Engineer: The target is a BrnT family toxin from Pseudomonadota, and the binder is a nanobody. Each chain is numbered sequentially as shown.
Target sequence: MSGGADTKLEWDQAKAETNEAKHGVSFERARASEFDTALIVEDDRADYGETRLVAIGLIGSRVHVIVYTERGDTCRVISLRKANRREIDIYVQSF
Starting nanobody sequence: QVQLVESGGGSVQAGGSLRLSCAASGKTSSRYVYGWFRQAPGKEREGVAALRREDGSTYYADSVKGRFTVSLDNAKNTVYLQMNSLKPEDTALYYCAAGYVSGILWLHPGQYSYWGQGTQVTVSA

In silico complex, binder last:
Amino acid sequence: MSGGADTKLEWDQAKAETNEAKHGVSFERARASEFDTALIVEDDRADYGETRLVAIGLIGSRVHVIVYTERGDTCRVISLRKANRREIDIYVQSF
Amino acid sequence: QVQLVESGGGSVQAGGSLRLSCAASGKTSSRYVYGWFRQAPGKEREGVAALRREDGSTYYADSVKGRFTVSLDNAKNTVYLQMNSLKPEDTALYYCAAGYVSGILWLHPGQYSYWGQGTQVTVSA
Repeated sequence: MSGGADTKLEWDQAKAETNEAKHGVSFERARASEFDTALIVEDDRADYGETRLVAIGLIGSRVHVIVYTERGDTCRVISLRKANRREIDIYVQSF
Repeated sequence: QVQLVESGGGSVQAGGSLRLSCAASGKTSSRYVYGWFRQAPGKEREGVAALRREDGSTYYADSVKGRFTVSLDNAKNTVYLQMNSLKPEDTALYYCAAGYVSGILWLHPGQYSYWGQGTQVTVSA
């Protein structure tokens, strides 16, 4: 497990089920995310309630995209999927 | 959503000092790292110094250690770069940047989400 043991994750279970049906990835996989080397950007589209964050980074040997929000010391997962080719290229080029 | 405005640049003779300011506004986060970068004509943008807001940790390029100091005024939401013992090779356009960046990646410009437009520093021999 990466250093994510100190990061608390939460999610809505109905959303997790929808995400898994759509993308084939369980939100539980987010617990293995390598946040220390992820590219994290803010999603600046209009959302007046909470700032959305996009982490592009490794879970195991595959680059994934996690959309989440911060709530205190907790990250609330909104979606999780494998990265496409363009996103993998962006991740690599950020170094 | 976050705007960064640099100021304090100018011309100075070698051995002199300047203090750069970066005023941050908008929806900032206590988890941001603020970085100072510089770019001389014909050269790549390079990391100079950074500060993690959450715990005050600071990071410096070897070329500026002992001469430059990065600091933060939380009340004014302003990051400073105190530049002492300036050399002609410090001449560059200096940028402030901010984002969710780990300390080990502080020097990588591609890791920062927000950028100012830069302030020019010119050091004469």

Analyst: No measured affinities support what follows: the structures and the binding outcomes are all computed predictions.

Engineer: The first mutant is Y100P/G110A, both in CDR3. Tyr100 packs on the target's Ile40, Glu42 and Leu53, while Gly110 makes only slight contact with its Leu39 and Ser94. How would you characterise the predicted binding?

Analyst: Impaired, and heavily so. The model finds no reliable placement for this mutant, so there are no new contacts to read. Proline lacks tyrosine's broad aromatic ring, which probably costs packing at position 100, but the two mutations can't be separated.

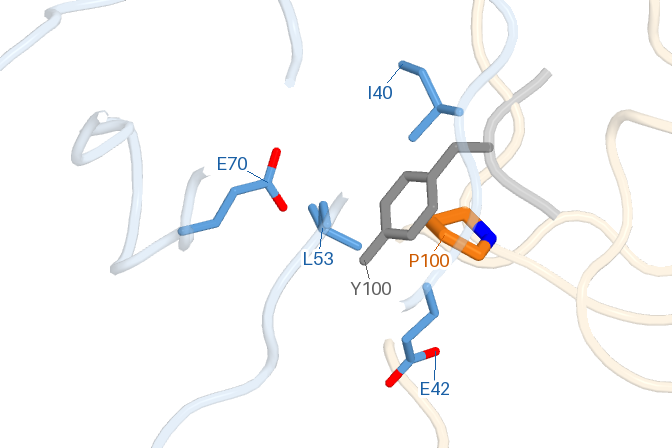
Close-up of Y100P, with the old side chain in gray, the new one in orange and the target's Ile40, Glu42, Leu53 and Glu70 in blue. These views use one predicted model apiece and draw its polar contacts as dashes; the text goes by what most predictions agree on, which may be fewer bonds.

Engineer: Next is Y32F, in CDR1. Tyr32 hydrogen-bonds to the target's Glu42 and packs against it. Is the mutant expected to keep, gain or lose binding?

Analyst: It is likely to lose binding, by a large margin. Again no trustworthy pose emerges. Phenylalanine keeps the ring but drops the hydroxyl, so the likely cost is the polar contact with the acidic Glu42.

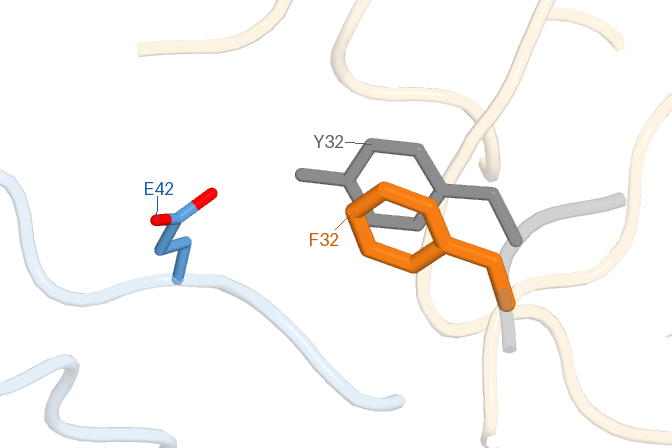
Close-up of Y32F beside the target's Glu42.

Engineer: With the working design still the starting one, take G110N/Q111P in CDR3. Gly110 touches the target's Leu39 and Ser94 only lightly; Gln111 hydrogen-bonds to Ser94. Does predicted binding improve on the working design?

Analyst: No, it declines, though less drastically than in the two mutants before. The interface can't be modelled with confidence. Proline's side chain cannot hydrogen-bond as glutamine's does, which may contribute, but Asn110 arrives at the same time and could share the blame.

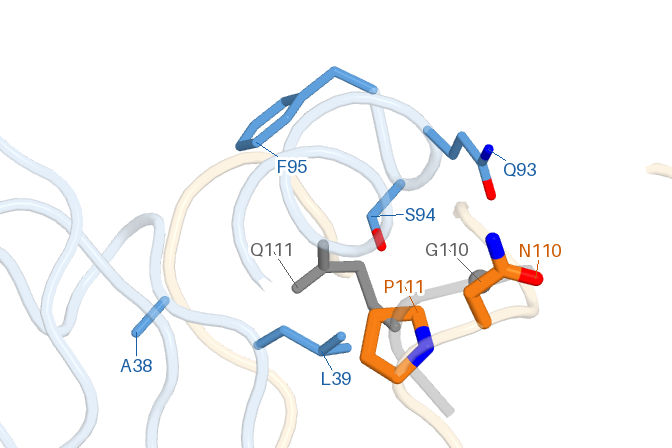
Close-up of G110N/Q111P near the target's Ala38, Leu39, Gln93, Ser94 and Phe95.

Engineer: Now Q111W alone, replacing the same glutamine and its hydrogen bond to the target's Ser94. What is the predicted effect on binding?

Analyst: Negative, and strongly. The prediction offers no dependable position for Trp111. A bulky, mostly nonpolar ring system is a poor substitute for a slim polar side chain, and that may be the problem.

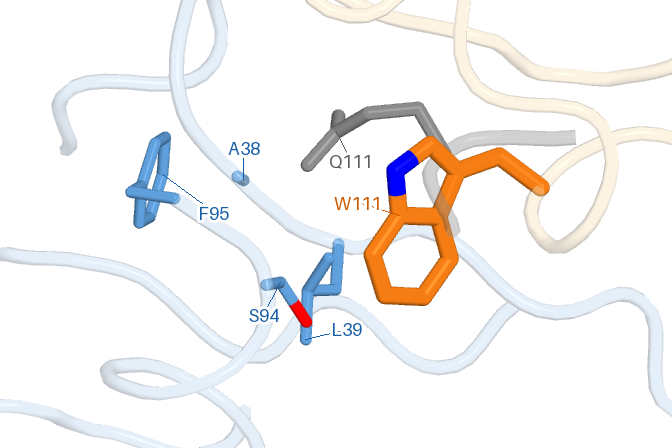
Close-up of Q111W with the target's Ala38, Leu39, Ser94 and Phe95.

Engineer: Y114S is also in CDR3. Tyr114 hydrogen-bonds to Glu42, the same target residue that Tyr32 contacts. How does the mutant look for binding?

Analyst: Poor; predicted binding deteriorates sharply. The model can't place the mutant securely. Serine still carries a hydroxyl, but on a much shorter side chain, so it probably can't replace tyrosine's reach.

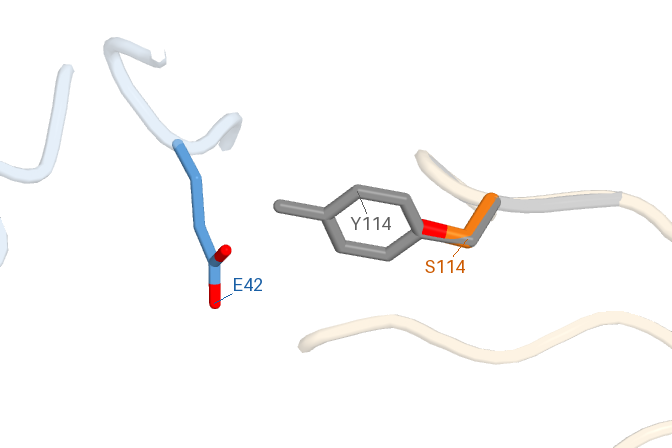
Close-up of Y114S near the target's Glu42, with the mutant laid onto the earlier design's pose.

Engineer: Back in CDR1, K27G removes a lysine that hydrogen-bonds to the target's Thr51. Would the nanobody be expected to bind better or worse?

Analyst: Much worse, apparently. No confident arrangement comes out of the model. Glycine has no side chain to offer Thr51, so losing that polar contact is the plausible reason.

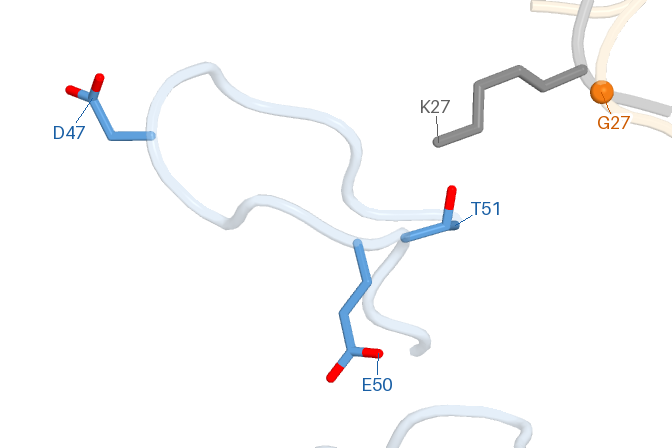
Close-up of K27G with the target's Asp47, Glu50 and Thr51.

Engineer: Y32F returns, this time as Y32F/H108G. Tyr32 bonds to and packs on the target's Glu42, and His108 in CDR3 packs on its Phe95. How would you characterise the predicted outcome?

Analyst: Severely impaired binding. The pose is unreliable here too. Y32F alone already brings a large predicted loss, so this mutant can't show what H108G adds, although glycine does remove the ring facing Phe95.

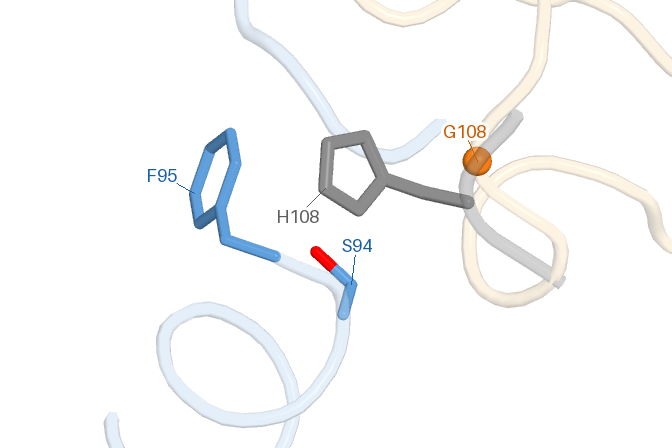
Close-up of H108G near the target's Ser94 and Phe95.

Engineer: H108R/S113N changes two CDR3 positions. His108 packs on the target's Phe95, and Ser113 only grazes Ile40 and Val41. Should we expect binding to be kept, gained or lost?

Analyst: Likely kept, at about the same level. Arg108 still packs on Phe95, and Asn113 now packs on Val41. Preserved contact with Phe95 fits the unchanged prediction, though the pair could hide small opposing effects. The working design stays as it is.

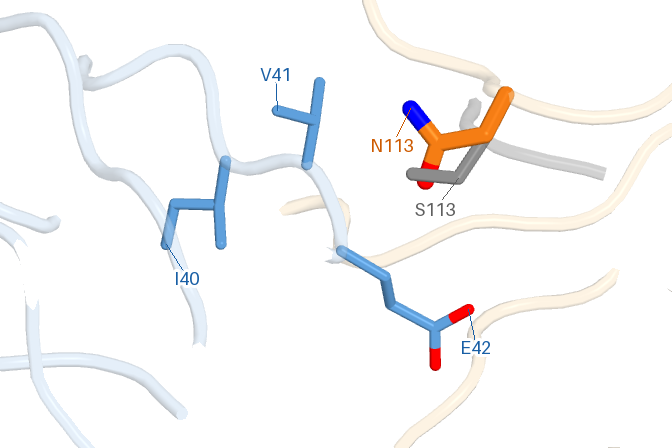
Close-up of S113N with the target's Ile40, Val41 and Glu42.

Engineer: Position 111 comes up again with Q111R. The glutamine's contact is still its hydrogen bond to the target's Ser94. Compared with the working design, is predicted binding improved?

Analyst: Yes, it improves. Arg111 keeps a hydrogen bond to Ser94, adds others to the backbone of Thr37, Ala38 and Ser94, and packs on Leu39, Ser94 and Phe95. A long side chain that is both polar and able to pack probably suits this mixed surface. Arg111 joins the working design.

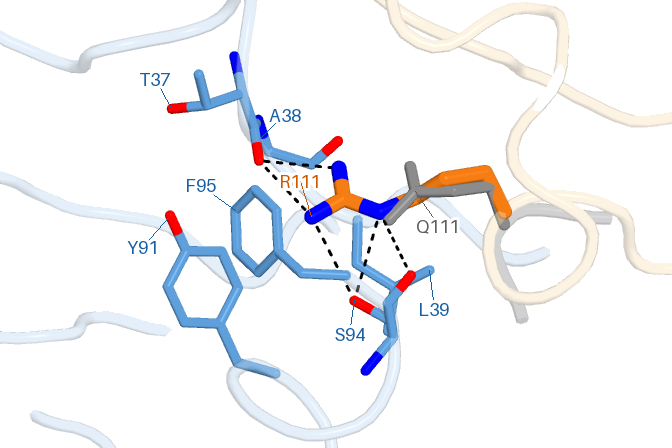
Close-up of Q111R among the target's Thr37, Ala38, Leu39, Tyr91, Ser94 and Phe95.

Engineer: On that background, H108F. With Arg111 present, His108 has only marginal contact with the target's Phe95. What is the predicted effect?

Analyst: Positive. Phe108 packs on Phe95, where the histidine hardly reached it. Pairing two nonpolar aromatic side chains is a sensible explanation. The working design now carries Arg111 and Phe108.

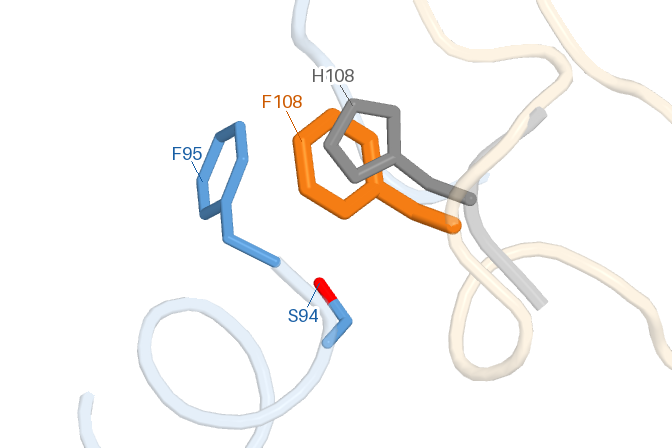
Close-up of H108F with the target's Ser94 and Phe95.

Engineer: K27Y revisits CDR1. In this design Lys27 makes only light contact with the target's Thr51. How does the mutation look for binding?

Analyst: Unremarkable, with predicted binding about the same. Tyr27 hydrogen-bonds to Thr51 and also packs on Glu42, yet the extra contacts bring no predicted gain. Tyrosine can supply a polar contact as lysine can, which may be why it is tolerated. Lys27 remains.

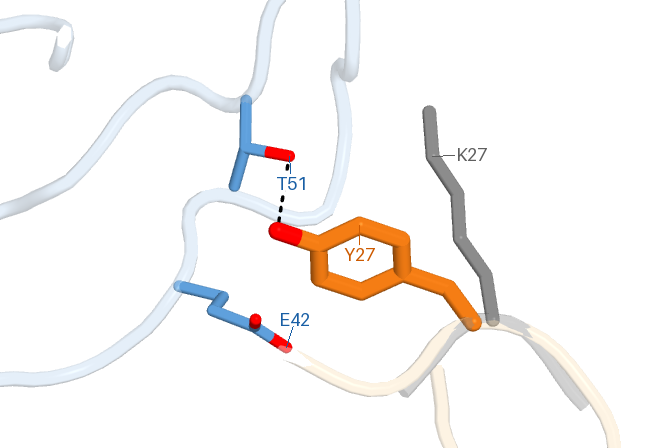
Close-up of K27Y near the target's Glu42 and Thr51.

Engineer: R31I/S102G spans two loops. Arg31, in CDR1, forms salt bridges with the target's Glu70 and Asp73 and hydrogen-bonds to the backbone of Gly72. Ser102, in CDR3, hydrogen-bonds to the backbone of Asp36 and packs on that residue. Better or worse binding, by the predictions?

Analyst: Much worse. Ile31 makes no steady contact with the target, and Gly102 scarcely meets Asp36. The pose shifts as well: Lys27 gains a salt bridge with Glu42, while Tyr32 gives up its contacts there and hydrogen-bonds to Glu70. An uncharged isoleucine can't pair with acidic residues, a likely factor, but the loss can't be divided between the two mutations.

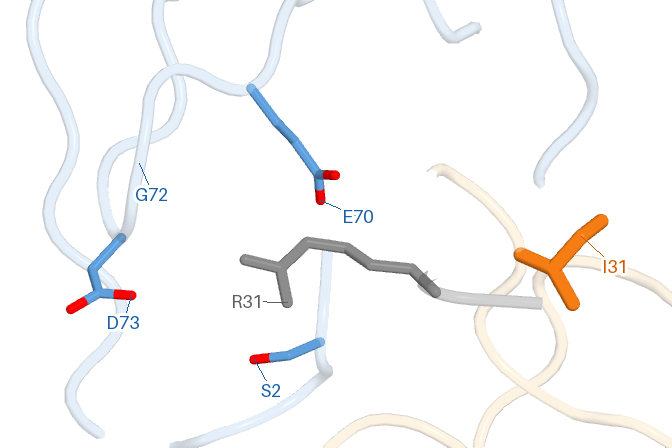
Close-up of R31I with the target's Ser2, Glu70, Gly72 and Asp73.

Engineer: L105T/R111M alters CDR3 twice. Leu105 packs on the target's Thr37 and Phe95. Arg111 hydrogen-bonds to Ser94 and to the backbone of Thr37 and Ala38, and packs on Leu39 and Phe95. How would you characterise the predicted binding?

Analyst: Improved. Thr105 packs on Thr37 alone, while Met111 packs on Leu39, Ser94 and Phe95. The contacts don't explain the gain, since several hydrogen bonds disappear, and neither mutation can claim it separately. Both are carried forward, so the working design now has Thr105, Phe108 and Met111.

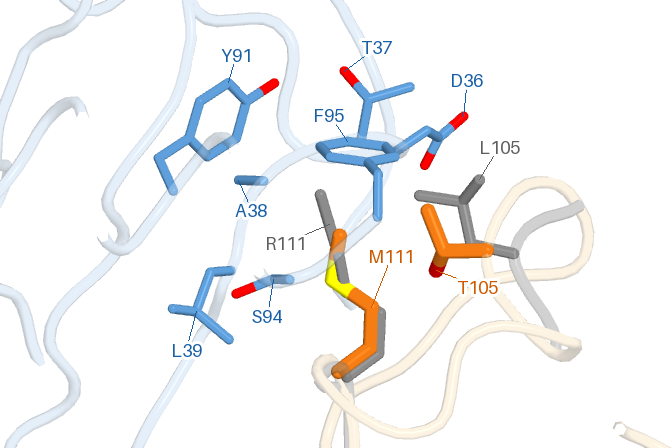
Close-up of L105T/R111M with the target's Asp36, Thr37, Ala38, Leu39, Tyr91, Ser94 and Phe95.

Engineer: R31S tests Arg31 by itself. It packs on and forms a salt bridge with the target's Glu70, and hydrogen-bonds to the backbone of Gly72. Is binding expected to be kept, gained or lost?

Analyst: Likely lost, and by a wide margin. The model gives no pose to rely on. Serine is short and uncharged, so it can't replace the salt bridge with acidic Glu70, which probably matters here.

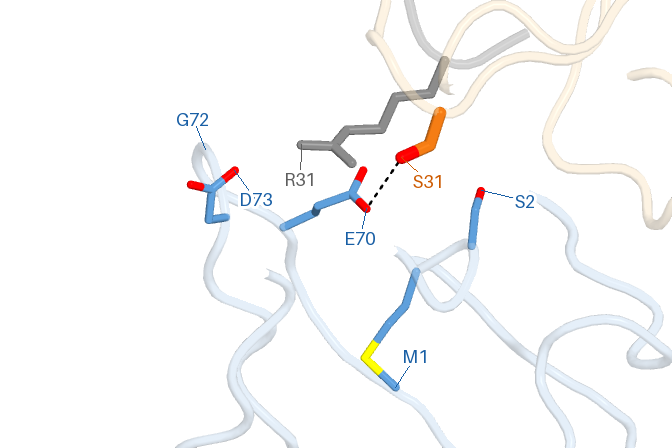
Close-up of R31S with the target's Met1, Ser2, Glu70, Gly72 and Asp73.

Engineer: T105M/F108L is another CDR3 pair. Thr105 packs on the target's Thr37, and Phe108 on its Phe95. Does predicted binding improve over the working design?

Analyst: No, it declines. Met105 packs on both Thr37 and Phe95, and Leu108 still packs on Phe95, so the contact list doesn't account for the drop. Leucine's lack of an aromatic ring may play a part, but the mutations come together.

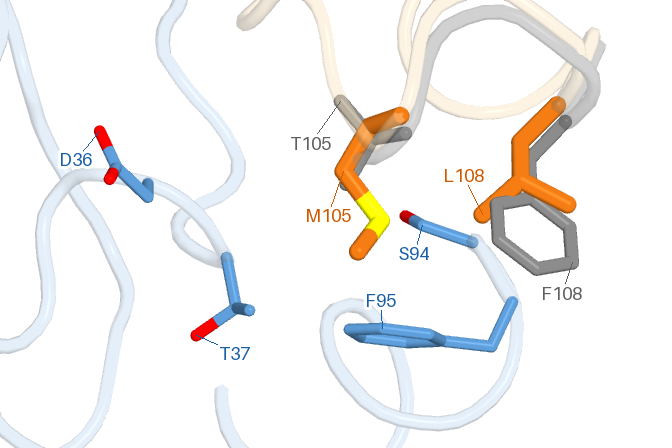
Close-up of T105M/F108L with the target's Asp36, Thr37, Ser94 and Phe95.

Engineer: Y32G strips Tyr32 back to glycine, with its hydrogen bond to and packing on the target's Glu42 at stake. The predicted effect?

Analyst: Negative, by a large margin. No new contacts can be read with confidence. Glycine offers neither ring nor hydroxyl to Glu42, the probable cause.

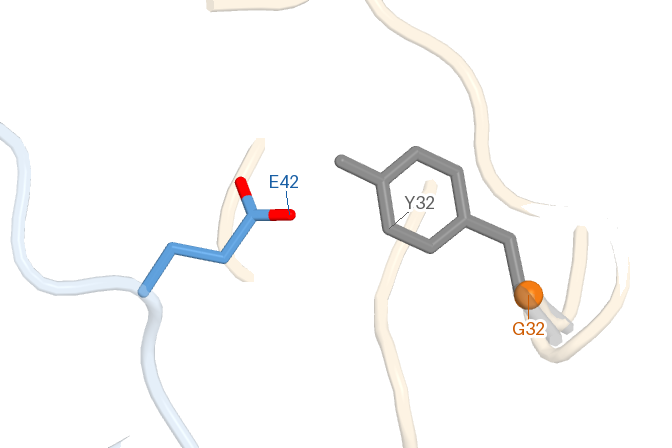
Close-up of Y32G near the target's Glu42, with the mutant laid onto the earlier design's pose.

Engineer: F108N replaces the phenylalanine that packs on the target's Phe95. How does it look for binding?

Analyst: Poor; predicted binding falls steeply. Asn108 has only faint contact with Ser94 and Phe95. Gln1, in the framework, gains a hydrogen bond to the target's Asp44, but this evidently doesn't compensate. A small polar side chain is probably a weak partner for an aromatic one.

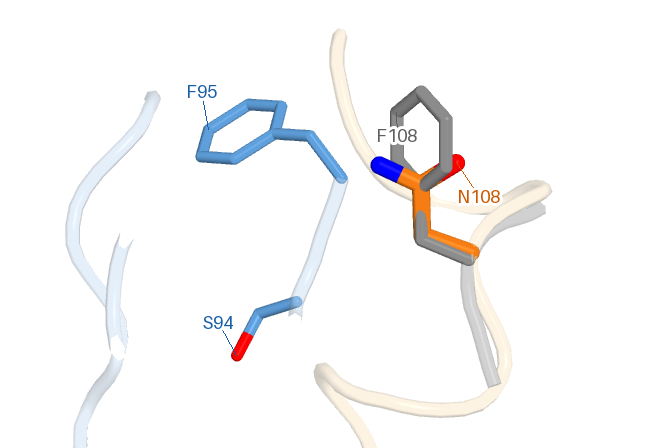
Close-up of F108N with the target's Ser94 and Phe95.

Engineer: F108R puts arginine at that same position, against the same Phe95 packing. Would the mutant be expected to bind better or worse?

Analyst: Worse, though not as badly as the asparagine mutant. Arg108 still packs on Phe95, and Tyr100 gains a hydrogen bond to the target's Glu42. A charged side chain may simply suit Phe95 less well than a nonpolar ring.

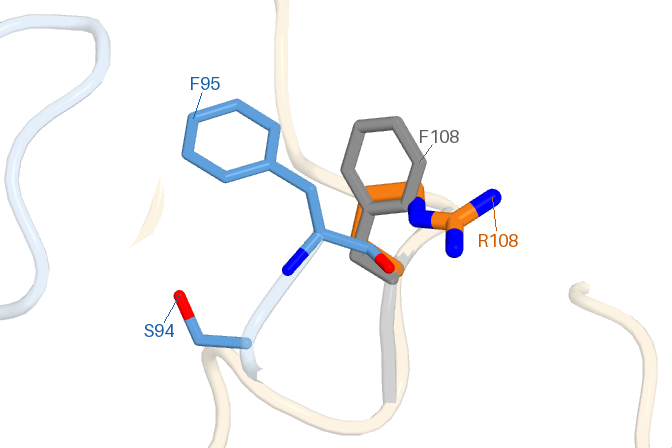
Close-up of F108R with the target's Ser94 and Phe95.

Engineer: Which design comes out best overall?

Analyst: The one carrying L105T, H108F and Q111M relative to the start. It is predicted to bind far better than the starting nanobody, with a confidently modelled interface.
Final nanobody sequence: QVQLVESGGGSVQAGGSLRLSCAASGKTSSRYVYGWFRQAPGKEREGVAALRREDGSTYYADSVKGRFTVSLDNAKNTVYLQMNSLKPEDTALYYCAAGYVSGITWLFPGMYSYWGQGTQVTVSA

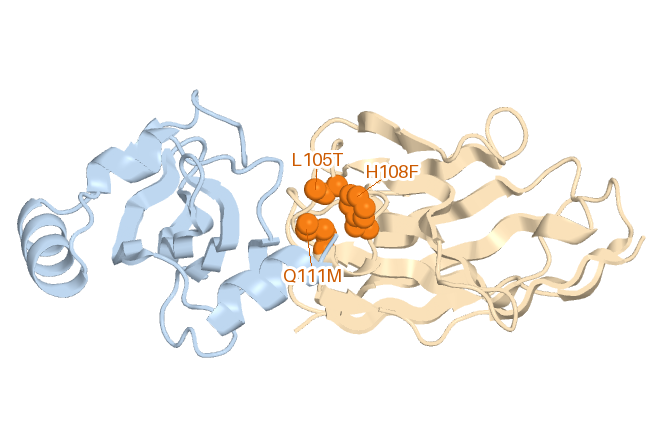
The whole final complex, with the target in pale blue, the nanobody in pale orange and the side chains that differ from the start as orange spheres.

Engineer: So what does this target want from a binder?

Analyst: The predictions favor polar anchors in CDR1. Position 32 wants tyrosine, ring and hydroxyl together, for Glu42; phenylalanine and glycine both fail there. Position 31 favors arginine facing Glu70. Position 27 needs a side chain that can bond to Thr51: lysine and tyrosine serve equally well, glycine doesn't.

In CDR3, position 108 favors phenylalanine against Phe95. Asparagine is the one to avoid, arginine is weaker, and leucine is doubtful because it was tried only alongside T105M. Position 111 favors a long, flexible side chain: arginine beats glutamine, and methionine does well together with Thr105, whereas tryptophan is strongly disfavored. Tyr114 should stay, since serine is a poor replacement. Keeping Tyr100 and Ser102 is prudent, but their mutations were only tried in pairs, so their individual weight remains uncertain.